Researcher: The target is a putative restriction endonuclease domain-containing protein from Synechococcales, possibly just one domain of it, and the binder is a 64-residue minibinder.

Target sequence: MFDSSTGFRLPDGSVLSPDASLVSQQRWETLSTQERRSFVPLCPDLVVELASPSDEGPRGLTALRRKMAVYQANGARLGWLLLPDECAVEVWPASGEPQRLEQLEWLEAGSEFPGLRLELAEIWAG

Starting design: MIKVTIEKENGEYEKFLLSIYKKSKRIYLIPKSILESAPNIAEYYDIYYKEENGKLRIYLEKKQ

Where does the binder sit?

Modeller: Its second strand pairs with the target strand around V23, and its first helix lies near the target's C-terminal residues. All the structures and binding effects I describe are computed, and none is measured.

Researcher: The starting design is our reference. Its L29, in the first helix, rests on target L116 and L118. How would you describe the impact of L29K on binding?

Modeller: Strongly negative, the predictions say. The binder no longer has a dependable placement, probably because lysine brings a charge against two leucines. We keep L29.

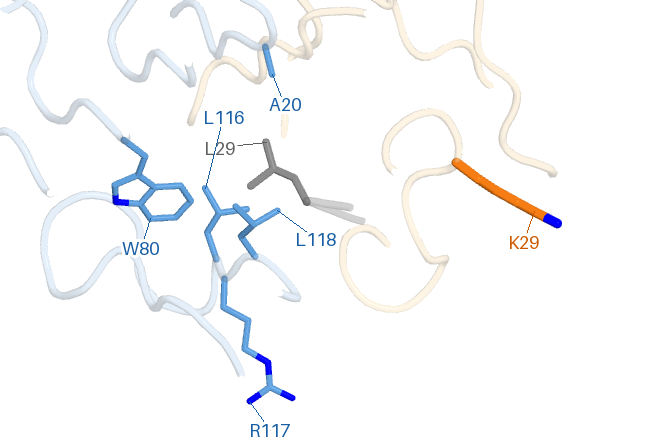
L29K laid onto the earlier pose near target L116, R117 and L118, with old side chains gray, new ones orange and target residues blue. Dashes in these pictures mark polar contacts in a single prediction; a bond that most other predictions lack is treated as absent in the text.

Researcher: Binder I6, in the first strand, contacts target F113 and P114. Before I put I6L on the order sheet, does it hurt binding?

Modeller: Yes, predicted binding suffers badly, and the docking becomes uncertain. Leucine is just as greasy but branches farther from the backbone, so shape or isoleucine's preference for strands may matter here. I6 stays.

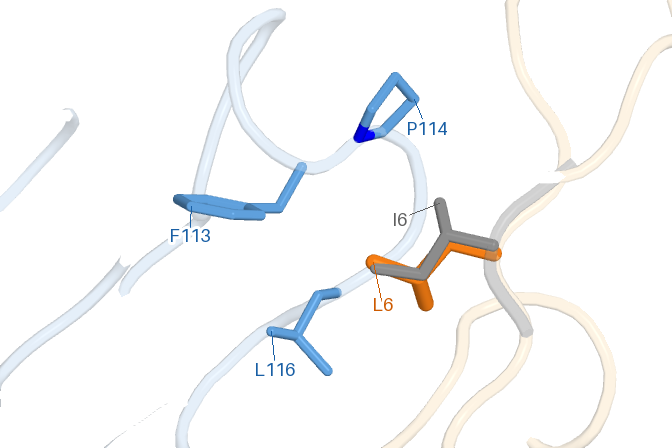
I6L with target F113, P114 and L116.

Researcher: Binder L56, in the fourth strand, lies against target G115. What does L56E do to the bound state?

Modeller: The modelled bound state is destabilised, with no reliable pose. A carboxylate is probably a poor cover for a glycine, which has no side chain to offset the charge. We keep leucine.

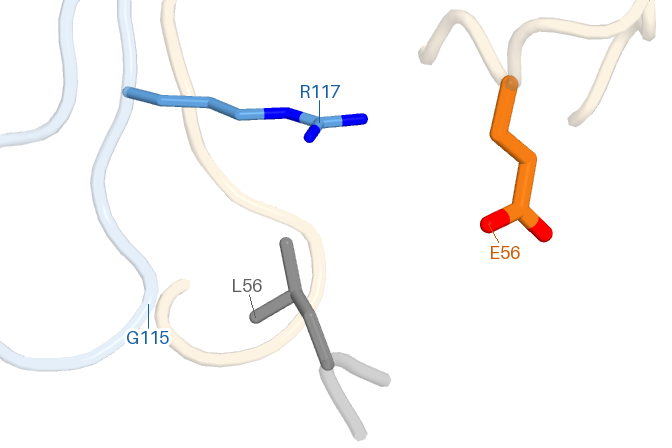
L56E laid onto the earlier pose beside target G115 and R117.

Researcher: Binder L17, in the second strand, makes a backbone hydrogen bond with target V23 and touches W28. What is the impact of L17F?

Modeller: Negative, in the prediction, and the binder's position is left in doubt. The larger, rigid ring may crowd target W28 and disturb the strand pairing. The reference is unchanged.

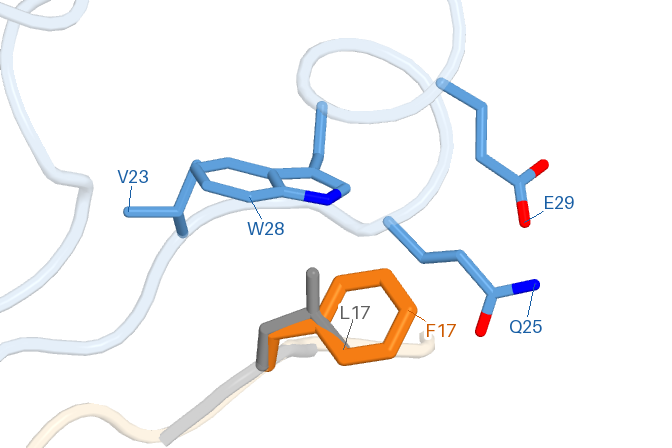
L17F with target V23, Q25, W28 and E29.

Researcher: Next come L18I and P31Y together. Binder L18, in the second strand, contacts target L22, while P31, in the first helix, only grazes target E119. Does the pair hurt binding?

Modeller: No, it is predicted to help greatly, and this design becomes the reference. I18 still meets target L22, and Y31 has no consistent partner. The pose shifts: binder K3, I20 and Y21 gain target Q25, A20 and T6 respectively, while binder S19 and S24 lose hydrogen bonds to target T6 and D19. Removing proline may steady the helix, and isoleucine suits a strand, but I cannot credit either edit alone.

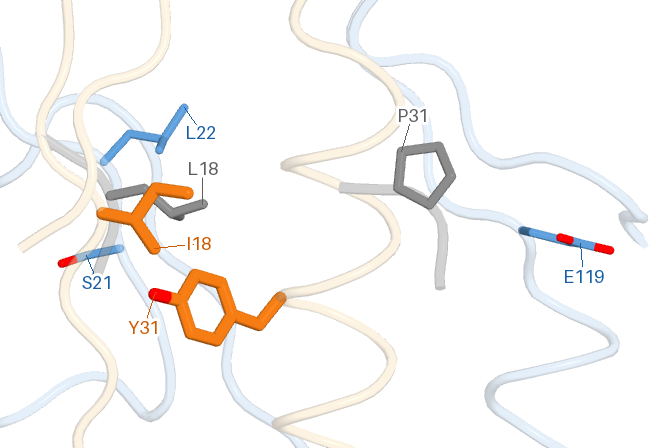
L18I and P31Y with target S21, L22 and E119.

Researcher: Binder I27, in the first helix, now touches target D19 and L50. How would you characterise the impact of I27M on the bound state?

Modeller: The computed bound state is about as stable as before. Methionine keeps those partners and adds target A20, which binder I20 gives up. The spot seems to accept either nonpolar shape, and the reference retains I27.

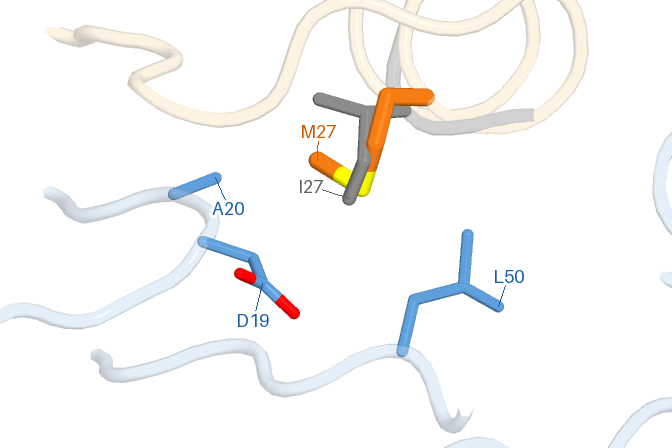
I27M with target D19, A20 and L50.

Researcher: Binder I20, in the loop before that helix, rests on target A20. How does I20Y affect binding?

Modeller: Negatively, by the predictions. Tyrosine only brushes target D19 and A20. Although the binder's helix gains contacts with target L50, L118 and G126, the ring probably fits this loop position less well than a compact aliphatic group. I20 stays.

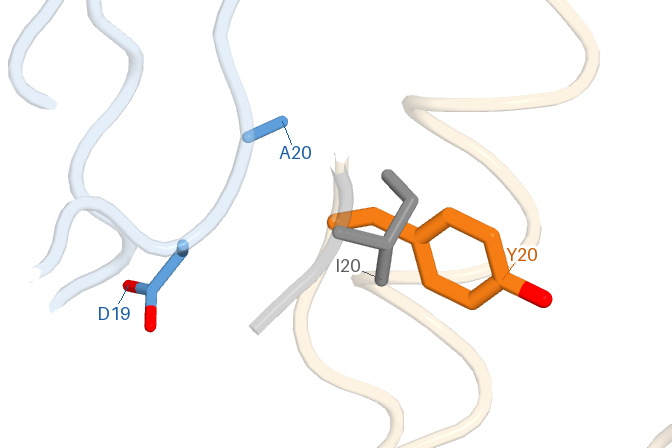
I20Y with target D19 and A20.

Researcher: Binder F16, in the second strand, nestles among target L22, V23, S24, D45 and F113. Before I order F16R, does it hurt?

Modeller: Yes, predicted binding suffers severely, and no convincing complex emerges. Arginine could in principle pair with target D45, but that probably cannot replace a ring shielding L22 and F113. We keep F16.

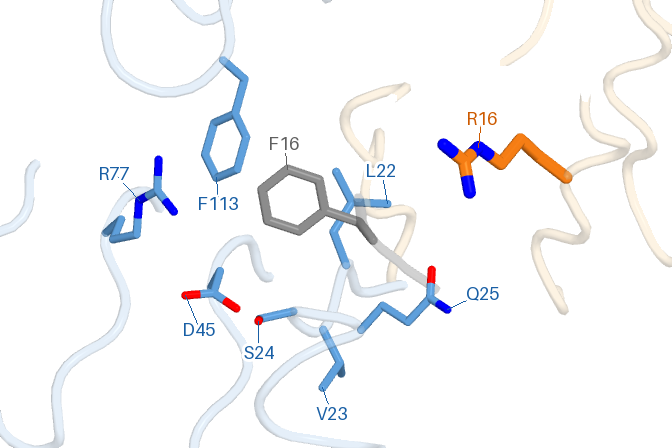
F16R laid onto the earlier pose among target L22, V23, S24, D45 and F113.

Researcher: Binder K3, in the first strand, leans on target Q25. What happens to the bound state with K3I?

Modeller: It is essentially unaltered in the model. Isoleucine hardly reaches target Q25, while binder I34 gains target L118 and binder I20 loses target A20. The lysine's contact appears dispensable, but the reference stands.

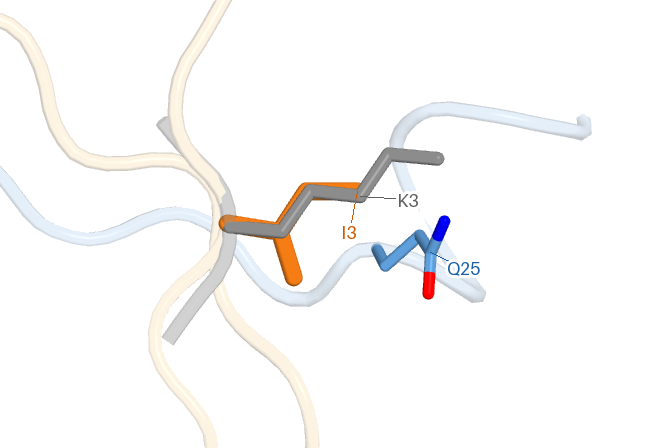
K3I with target Q25.

Researcher: Back to binder I20 and its contact with target A20. How would you describe the impact of I20S?

Modeller: Negative, as modelled. Serine hydrogen-bonds to the backbone of target D19, but neighbouring binder Y21 loses its own backbone bond to that residue and its contact with target T6. Taken with the tyrosine result, this suggests a medium-sized nonpolar side chain holds the loop best. We keep I20.

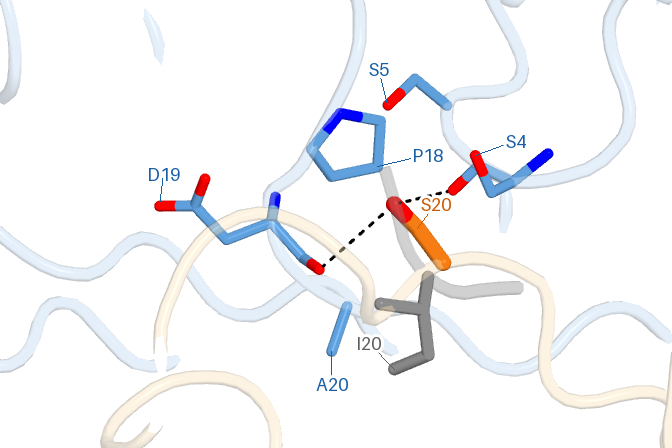
I20S with target S4, S5, P18, D19 and A20.

Researcher: Binder L17 still has its backbone bond to target V23 and its contact with W28. Would L17A hurt binding?

Modeller: No, it is predicted to be essentially neutral. Alanine gives up target W28 but preserves the backbone bond. Since phenylalanine fares worse, I infer that this position needs undisturbed strand pairing more than side-chain bulk. L17 remains in the reference.

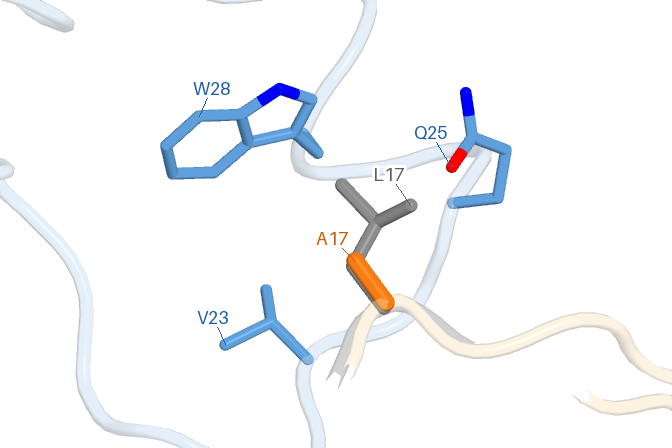
L17A with target V23, Q25 and W28.

Researcher: Now K22W with I30L. Binder K22, in the loop, touches target D19 and hydrogen-bonds to the backbone of target L50. Binder I30, in the helix, contacts target L82, L118 and I123. How does the bound state respond?

Modeller: It is predicted to be destabilised. Tryptophan finds no lasting partner, and leucine keeps target L118 but trades L82 and I123 for V48. Binder K23 gains a salt bridge to target D19. A bulky loop residue or altered helix packing could be responsible, and this design cannot separate them. Neither edit is kept.

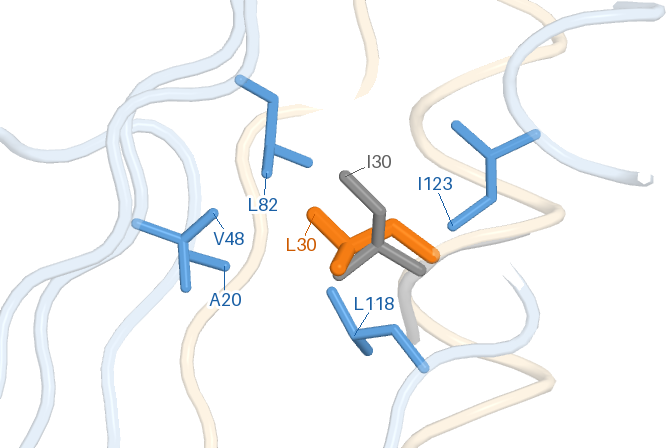
I30L with target A20, V48, L82, L118 and I123.

Researcher: Another pair is K3H with E14A. Binder K3 touches target Q25, and binder E14, in the second strand, forms a salt bridge with target R77. What is their impact on binding?

Modeller: Strongly negative, according to the predictions. Histidine still contacts target Q25, whereas alanine has no stable contact. Losing the salt bridge is a plausible cause, but E14A never appears alone, so histidine may share the blame. We carry neither forward.

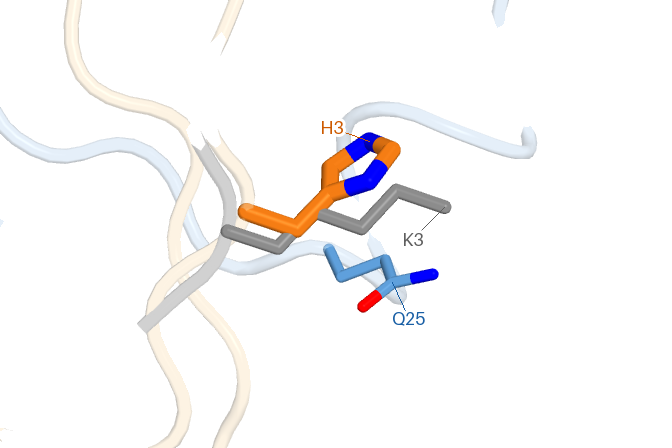
K3H with target Q25.

Researcher: Before I put K3T on the order sheet, does replacing that lysine against target Q25 hurt binding?

Modeller: No, it is predicted to help, and this design is the new reference. Threonine only skims target Q25, and binder I20 loses target A20, so the contacts do not explain the gain. Threonine suits strands, but so does isoleucine, which is neutral here. Its small, polar character may make the difference.

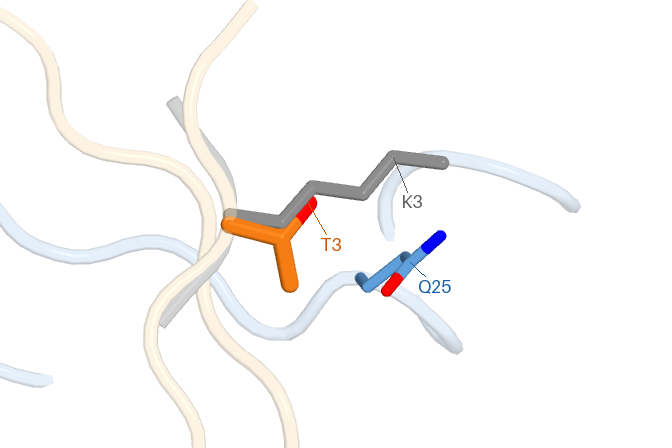
K3T with target Q25.

Researcher: Binder I30 now sits among target V48, L82, L118 and I123. How would you characterise the bound state with I30E?

Modeller: Greatly destabilised in the prediction, with no trustworthy placement for the binder. Those neighbours are all hydrophobic, so glutamate would probably have to shed water with nothing to balance its charge. I30 stays.

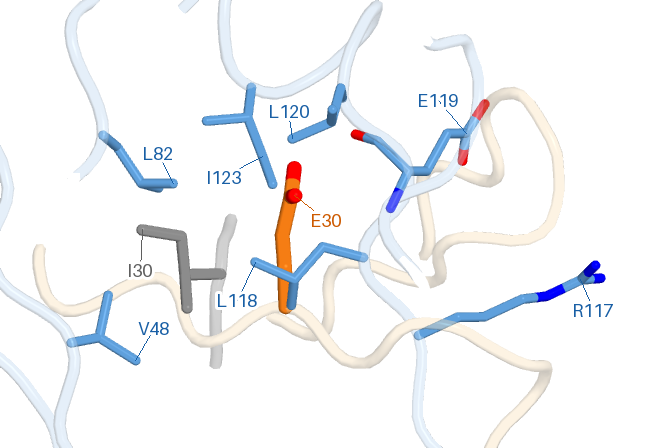
I30E laid onto the earlier pose among target V48, L82, L118 and I123.

Researcher: Binder K22 still contacts target D19 and bonds to the backbone of target L50. How would you describe the impact of K22A alone?

Modeller: Positive, by the predictions, so it joins the reference. Alanine merely grazes target S4. Binder T3 gains a hydrogen bond to target Q25, binder L17 also meets Q25, and binder I6 reaches target L116. Meanwhile binder S19 loses its backbone bond to target S21, and binder Y21 leaves target F8 and P18. A small side chain may let the interface settle differently, which would also fit the poorer design containing tryptophan here.

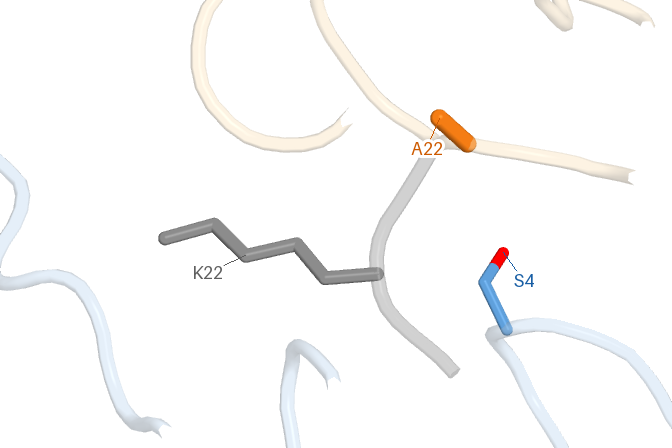
K22A beside target S4, with the old binder laid onto the new pose.

Researcher: In this reference, binder L29 lies against target E122, I123 and G126. Does L29Y hurt binding?

Modeller: No, the predicted effect is essentially neutral. Tyrosine keeps target E122 and I123, while binder R26 picks up target I123 and G126. An uncharged ring seems acceptable here, although the lysine result comes from an earlier pose with different neighbours. We keep L29.

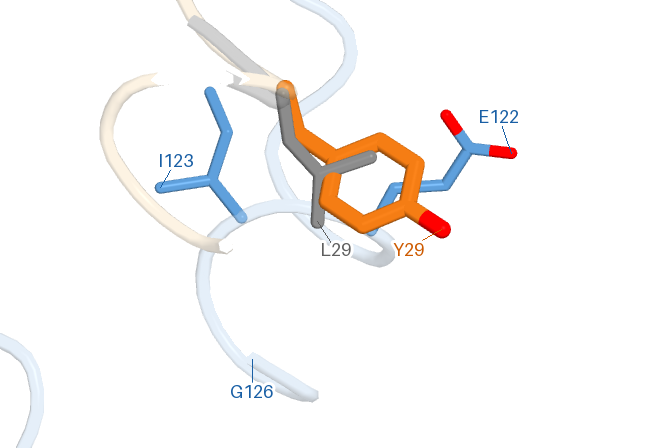
L29Y with target E122, I123 and G126.

Researcher: Which design is best overall?

Modeller: The one carrying K3T, L18I, K22A and P31Y. It is predicted to bind far better than the starting design, with a confidently modelled interface.

Final design: MITVTIEKENGEYEKFLISIYAKSKRIYLIYKSILESAPNIAEYYDIYYKEENGKLRIYLEKKQ

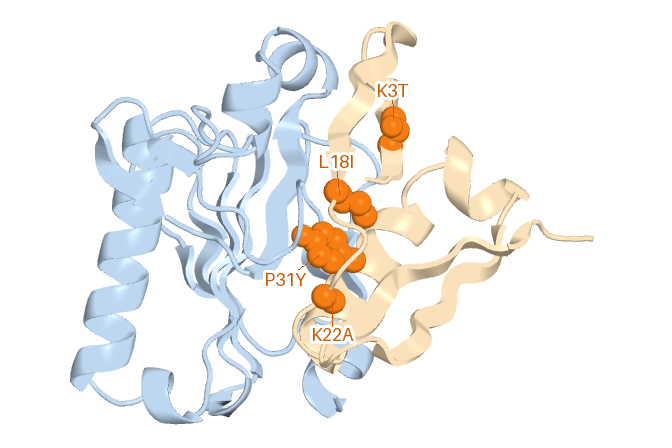
The final complex, with the target pale blue, the binder pale orange and side chains that differ from the start as orange spheres.

Researcher: So what does this target want from a binder?

Modeller: The predictions favor nonpolar anchors alongside a paired strand. Binder F16 supplies a ring against target L22 and F113, I6 a beta-branched side chain against target F113 and P114, and I30 an aliphatic one among target V48, L82, L118 and I123. The backbones of binder K15 and L17 pair with target Q25 and V23, and leucine or alanine serves at position 17. Binder E14 is probably worth keeping acidic for target R77.

They also favor threonine at binder position 3, isoleucine at 20 and alanine at 22, with I18 and Y31 supported only as a pair. In the final model, Y31 touches target A20 and bonds to the backbone of target S21. Binder position 27 tolerates methionine, and 29 tolerates tyrosine. The edits to avoid are the charged replacements tried at binder positions 16, 29, 30 and 56, aromatic rings at 17 and 20, serine at 20, and even the conservative leucine at 6.